Nanobody substitutions against a polymerase beta nucleotidyltransferase domain

The target was a polymerase beta nucleotidyltransferase domain-containing protein from Gammaproteobacteria.

Target sequence: MIDLRDKDENAIIKIAIQTLGNNAEVWAYGSRVNGSSHDASDLDLVIKTPSNNPLLAEQLTKFKLGLQESNIPINVQSLDWNAIPENFKKNILMNYVVLIGGN

Starting nanobody, numbered sequentially: QVQLVESGGGLVQPGGSLRLSCVASGFTVRTFDMNWFRQAPGKEREFVAGVDALDGEIYYADSVKGRFTVSRDDAKNTVYLQMNSLKPEDTGVYYCKRVARRGIPELWGQGTQVTVSS

Modelled complex:
Amino acid sequence: MIDLRDKDENAIIKIAIQTLGNNAEVWAYGSRVNGSSHDASDLDLVIKTPSNNPLLAEQLTKFKLGLQESNIPINVQSLDWNAIPENFKKNILMNYVVLIGGN
Amino acid sequence: QVQLVESGGGLVQPGGSLRLSCVASGFTVRTFDMNWFRQAPGKEREFVAGVDALDGEIYYADSVKGRFTVSRDDAKNTVYLQMNSLKPEDTGVYYCKRVARRGIPELWGQGTQVTVSS
């Protein structure tokens, strides 16, 4: 479960579909997933694409801009899965939620 | 009702092999990220290996790379963990996890004990 309002979750999904294409997954991790969040906590997201179809810098920029221009009242941090260190990936794999992915 | 049931654990000598099974009921494993975790006594549960639903990518913890293999049998709705070249430090309870997805909470099995001892 993610400590996130349904309407904010829906907005993130809409923006992701518009900016990231069909091959991207969006995972949530961090305090809003592990039960240590408060009202002002950031939402931590990672964008995962297959290694043979990397996320373009333009796509990530458009996604971040879409979030900034939305009515989402909390700060949303977005990282590219393929650009983060291996130890960081291991920490995410411990506890994450798939917001957009698969099927 | 939904559940995960692990099996295949046991006592094995160092260098031995075991194959763990995670049988799912009430949902289709193919549509979820499915992960294996383990927990040694007095330690935190740690990630071992997993398979991504979208692209089929498989992830391994550094400590098990080259020794463990994840596979999935969609017809049997089952995820496997083949463990080779077992070491005493692989001892622990092994859990299968269905990773949470939008609107669907995570699900854990009850675990299966693996003991590697001479």

All structures and effects described here were computed predictions of the binding interface, not measurements.

The first candidate combined Phe32→Ser in CDR1, Ile58→Thr in CDR2 and Ala100→Ser in CDR3. Only Ala100 had steady contacts, lying against target Val97 and hydrogen bonding backbone to backbone with Val98. The set was predicted to weaken binding. Ser100 kept both contacts, while binder Asp55 lost its salt bridge to target Lys48, but no single substitution could be blamed.

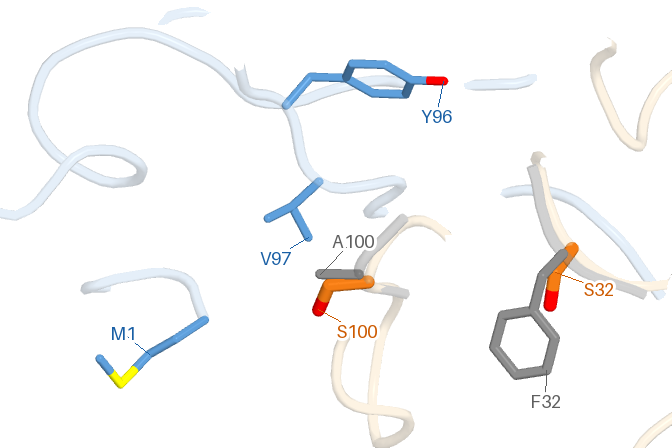
Ala100→Ser and Phe32→Ser near target Met1, Tyr96 and Val97, with old side chains gray, new ones orange and target residues blue. Each close-up shows one of several predicted models, with close polar atoms joined by dashes; a bond that most other predictions lack is treated as absent in the text.

Leu54→Ala in CDR2 came with Val99→Thr and Arg102→Lys in CDR3. Leu54 had touched target Glu25, and Val99 target Tyr96. Arg102 had formed a salt bridge to target Glu9, hydrogen bonded to Asn10 and the Val98 backbone, and touched Ile13. Together they were predicted to be strongly deleterious. No reliable complex emerged, perhaps because three contacts were disturbed at once.

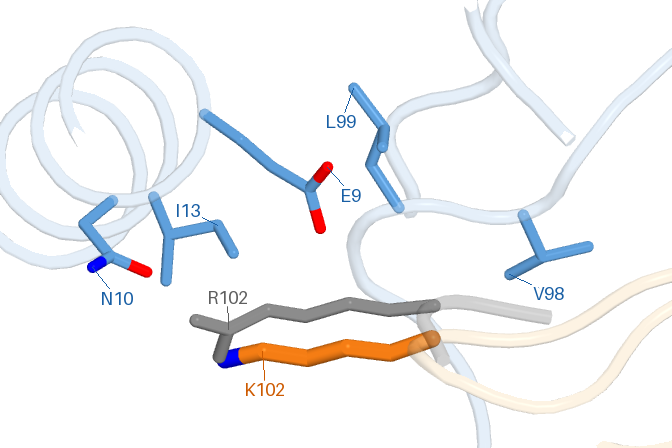
Arg102→Lys laid onto the earlier pose, with target Glu9, Asn10, Ile13, Val98 and Leu99.

Asp55→Phe removed a CDR2 carboxylate that paired with target Lys48 but sat near the like-charged Glu25. It was predicted to strengthen binding and became the best design so far. The ring settled against target Asn23, Ala24 and Pro50. Added packing and less repulsion probably outweighed the salt bridges to Lys48 lost here and at binder Glu57.

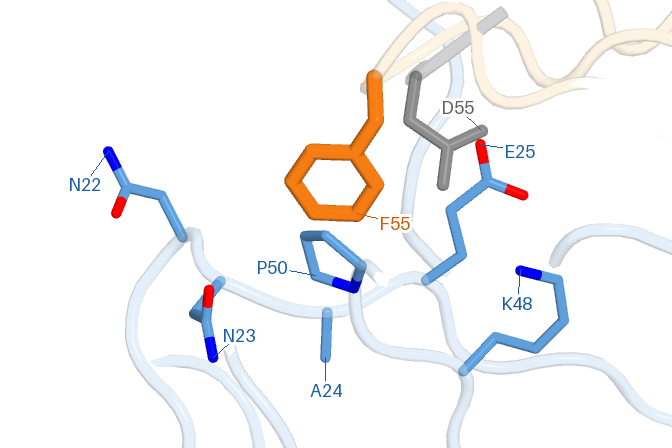
Asp55→Phe with target Asn22, Asn23, Ala24, Glu25, Lys48 and Pro50.

Lys97→His, at the base of CDR3, replaced a residue that only grazed target Met94 and Asn95. Binding was predicted to weaken sharply. His97 made no steady contact, and so small a loss did not explain the result.

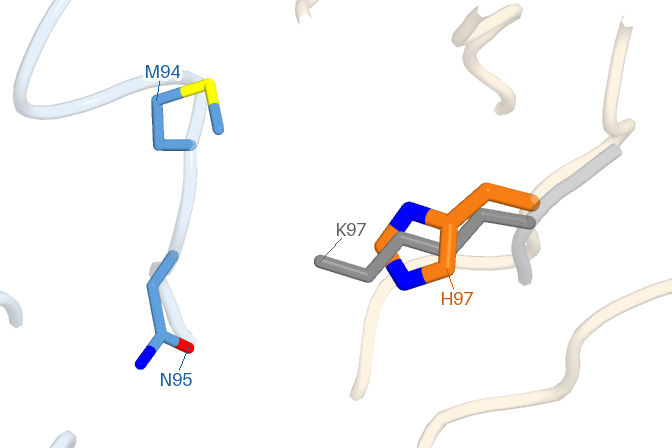
Lys97→His with target Met94 and Asn95.

Arg102→Tyr exchanged the arginine that reached target Glu9, Asn10 and Ile13 for an aromatic residue. This was predicted to be beneficial and was carried forward. Tyr102 lay against target Ile2, Leu4, Asp6, Glu9 and Leu99, hydrogen bonding to Asp6 and to the Leu4 and Asp6 backbones. A ring with a polar tip apparently suited this partly hydrophobic site better than a positive charge did.

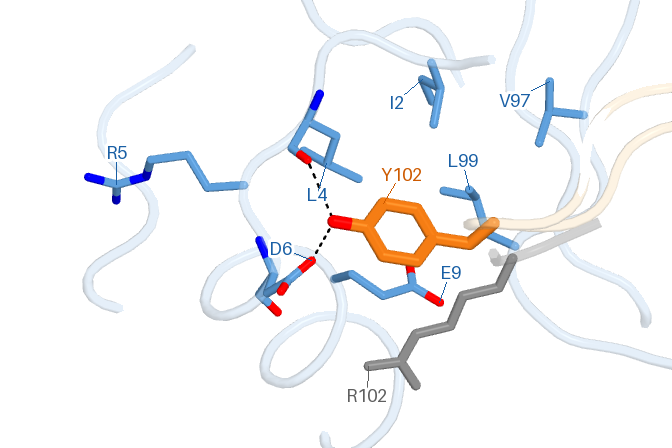
Arg102→Tyr with target Ile2, Leu4, Arg5, Asp6, Glu9, Val97 and Leu99.

Phe55→Ile, Tyr102→Ser and Pro105→Leu changed both new aromatics and a CDR3 proline that touched target Met1. The combination was predicted to weaken binding greatly. Leu105 still met Met1, but Ile55 lost target Asn23 and Ala24, and Ser102 kept only hydrogen bonds to Glu9 and the Val98 backbone. Losing the rings was a plausible cause, though neither was isolated here.

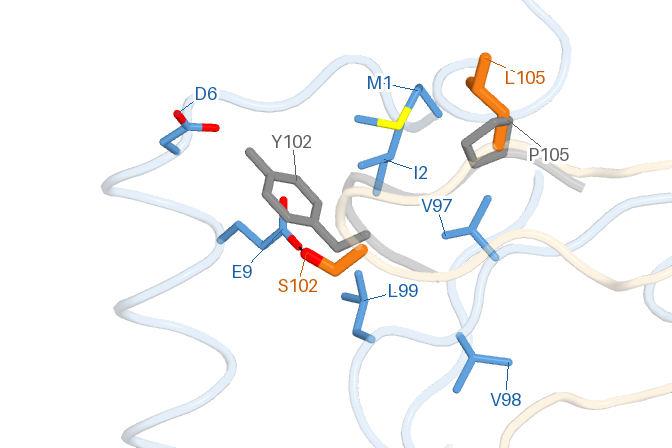
Tyr102→Ser and Pro105→Leu with target Met1, Ile2, Asp6, Glu9, Val97, Val98 and Leu99.

Asp52→Glu lengthened a CDR2 side chain that formed a salt bridge with target Lys48 while touching Glu25. The prediction was for weaker binding. Glu52 kept those contacts, though binder Glu57 no longer packed against target Ser51. The extra methylene may have fitted poorly between the two target charges.

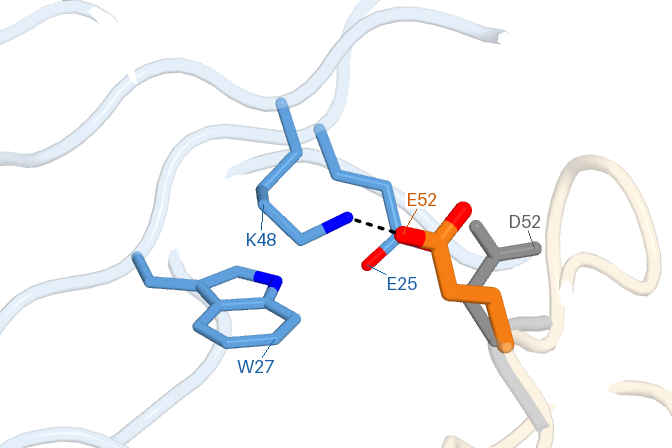
Asp52→Glu with target Glu25, Trp27 and Lys48.

The next candidate carried Asp33→Thr, Tyr59→Ile and Arg101→Met, one in each CDR. Asp33 had hydrogen bonded to target Tyr96 and touched Val98, close to the like-charged Glu25. Tyr59 had contacted target Trp27, Lys48, Leu93 and Tyr96, while Arg101 only brushed the target's C-terminal stretch. The trio was predicted to strengthen binding and became the best design so far. Thr33 made little contact, Ile59 nestled against target Lys48, Trp81 and Leu93, and Met101 against Val98, Gly102 and Asn103. Binder Thr31 also gained a backbone hydrogen bond to Asn103. Reduced repulsion and new packing may both have helped, but their shares were unknown.

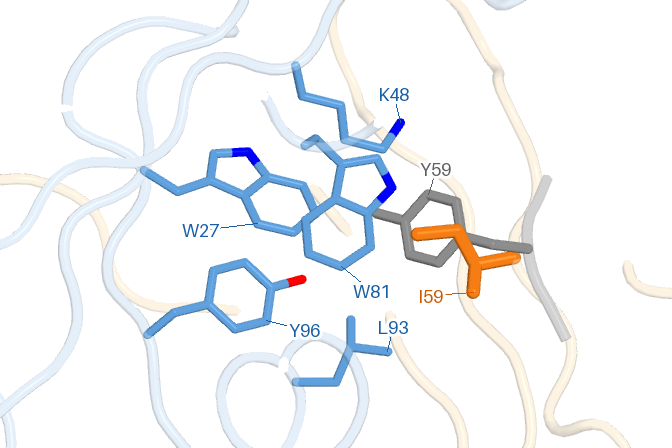
Tyr59→Ile with target Trp27, Lys48, Trp81, Leu93 and Tyr96.

Ile104→Leu altered a CDR3 residue in marginal contact with target Asn103. It was predicted to be neutral and was not kept. Leu104 had no steady contact, consistent with a peripheral position.

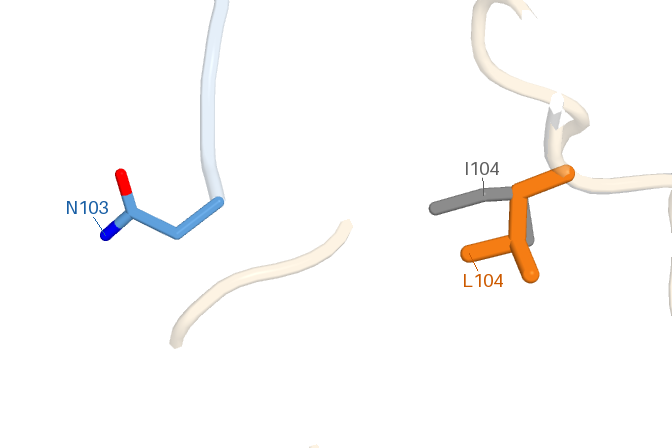
Ile104→Leu with target Asn103.

Thr31→Tyr enlarged the CDR1 residue that touched target Asn103 and shared a backbone hydrogen bond with it. The substitution was predicted to be deleterious. Tyr31 retained the packing but lost the bond, possibly because its bulk shifted the backbone.

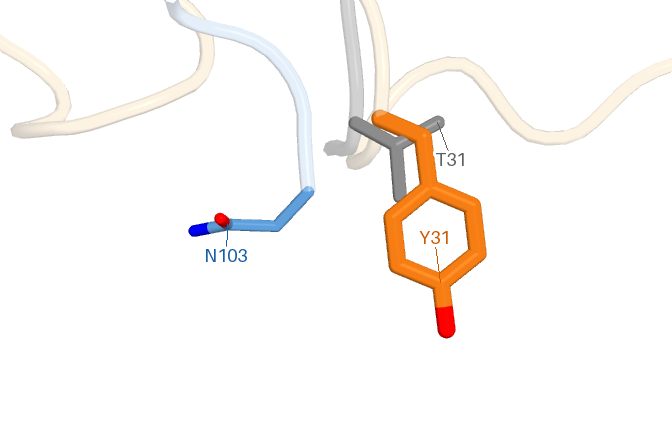
Thr31→Tyr with target Asn103.

Glu57→Lys reversed the charge of a CDR2 residue that rested on target Pro50 and hydrogen bonded to Ser51. Much weaker binding was predicted. The binder could not be placed reliably, and repulsion from nearby target Lys48 may have contributed.

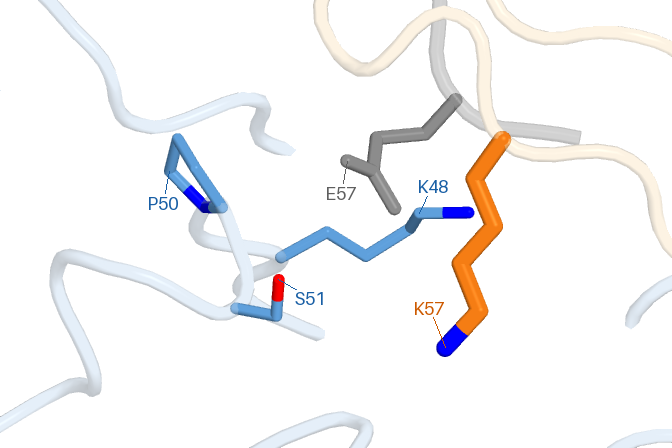
Glu57→Lys with target Lys48, Pro50 and Ser51.

Asp52→Arg put a long, positive side chain where aspartate had paired with target Lys48 beside Glu25. It was predicted to be highly deleterious. No dependable binding arrangement was found. Arginine would have removed the salt bridge and probably crowded a site where even glutamate fared poorly.

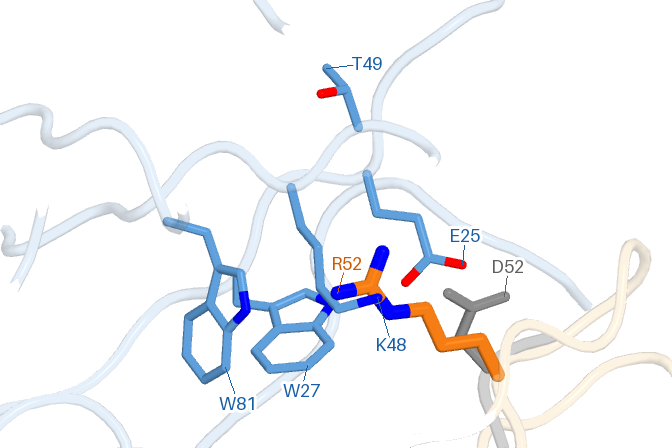
Asp52→Arg laid onto the earlier pose, with target Glu25, Trp27, Lys48, Thr49 and Trp81.

Phe32→Tyr, Asp52→Asn and Ala100→Thr changed residues that respectively grazed target Asn103, paired with Lys48, and lay along Val97 and Val98. This candidate was predicted to weaken binding substantially. Tyr32 packed against Asn103, and Thr100 kept alanine's contacts. Asn52 hydrogen bonded to target Glu25 but lost the salt bridge, and binder Ile59 lost Lys48 and Trp81. Disruption around Lys48 was a likely contributor, although Glu57 regained a salt bridge there and the substitutions were not separated.

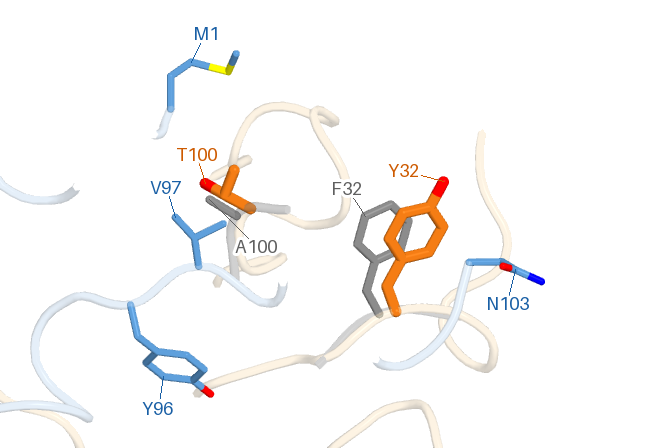
Ala100→Thr and Phe32→Tyr with target Met1, Tyr96, Val97 and Asn103.

Phe55→Arg and Met101→Arg were combined with Glu106→Ala in CDR3. Phe55 had covered target Asn23, Ala24, Glu25 and Pro50, Met101 had met Val98, Gly102 and Asn103, and Glu106 had skimmed Asn95. A large loss of binding was predicted. Arg55 held only Asn23, Arg101 made faint contact, Ala106 had no steady partner, and binder Thr31 lost Asn103. Reduced packing at two sites could have accounted for the combined effect.

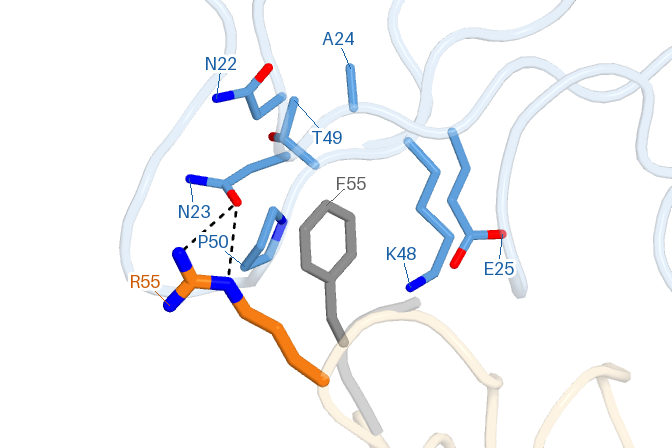
Phe55→Arg with target Asn22, Asn23, Ala24, Glu25, Lys48, Thr49 and Pro50.

Glu57→Phe placed a ring where glutamate had contacted target Pro50 and Ser51. This was predicted to weaken binding markedly. Phe57 touched target Thr49 and Pro50 but lacked the Ser51 hydrogen bond, and binder Ile59 lost Lys48. Together with the lysine result, this suggested a preference for an acidic hydrogen bond acceptor.

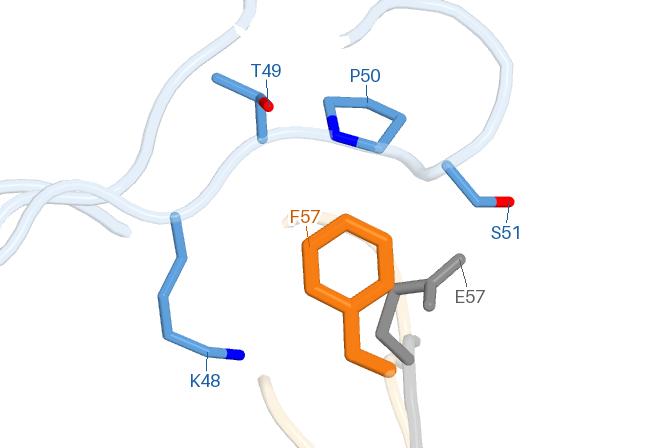
Glu57→Phe with target Lys48, Thr49, Pro50 and Ser51.

Phe32→Met replaced the CDR1 ring that lightly touched target Asn103. It was predicted to be deleterious. Met32 had no steady contact, while binder Tyr102 lost target Ile2 and Leu4. Phe32 may therefore have helped position CDR3 indirectly.

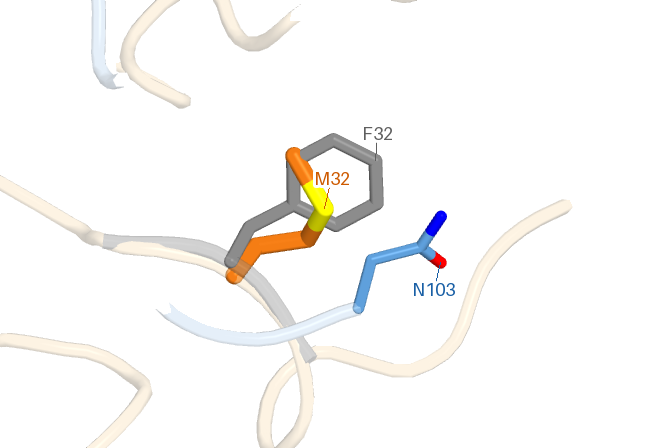
Phe32→Met with target Asn103.

Tyr102→Asn shortened the residue spanning target Ile2, Leu4, Asp6, Glu9 and Leu99. Binding was predicted to weaken. Asn102 only brushed target Val98 and Leu99, and was probably too short to reach the tyrosine's other partners.

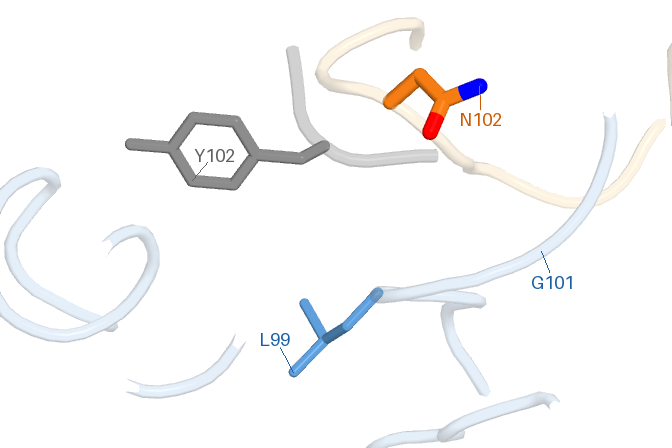
Tyr102→Asn, with the old binder laid onto the new pose, beside target Leu99 and Gly101.

The best design overall carried Asp33→Thr, Asp55→Phe, Tyr59→Ile, Arg101→Met and Arg102→Tyr. It was predicted to bind far more strongly than the starting nanobody, with a confidently modelled interface.

Final sequence: QVQLVESGGGLVQPGGSLRLSCVASGFTVRTFTMNWFRQAPGKEREFVAGVDALFGEIIYADSVKGRFTVSRDDAKNTVYLQMNSLKPEDTGVYYCKRVAMYGIPELWGQGTQVTVSS

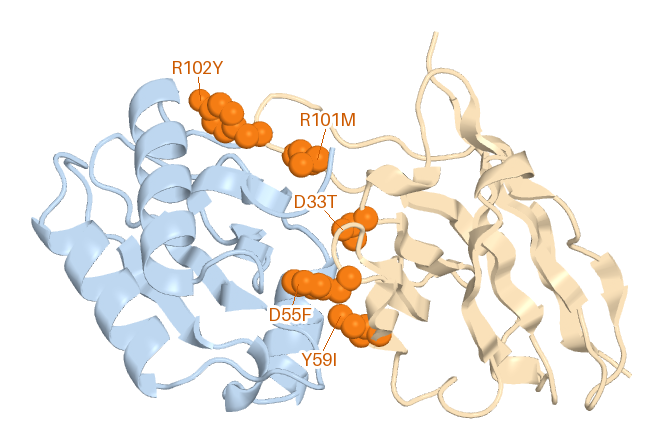
The final complex, with the target pale blue, the binder pale orange and side chains that differ from the start as orange spheres.

The predictions favored aromatics at two binder positions: Phe55 over target Asn23, Ala24 and Pro50, and Tyr102 against Ile2, Leu4 and Leu99, with hydrogen bonds to Leu4 and Asp6. They also favored a short acid at binder position 52, paired with target Lys48, and glutamate at 57, beside Pro50 and Ser51. Nonpolar Ile59 near target Trp81 and Leu93, nonpolar Met101 near Val98, and uncharged Thr33 were supported only as a group.

The rest of the modelled interface included binder Phe37 and Phe47 on target Met94 and Leu93, binder Asn35 and Val99 on Tyr96, and backbone hydrogen bonds from binder Thr31, Leu54 and Ala100 to Asn103, Glu25 and Val98, respectively. The predictions argued against positive charge at binder positions 52 and 57, extra length at 52, rings at 31 and 57, and small side chains at 102. They also favored leaving binder Phe32 and Lys97 in place, although both made little direct contact.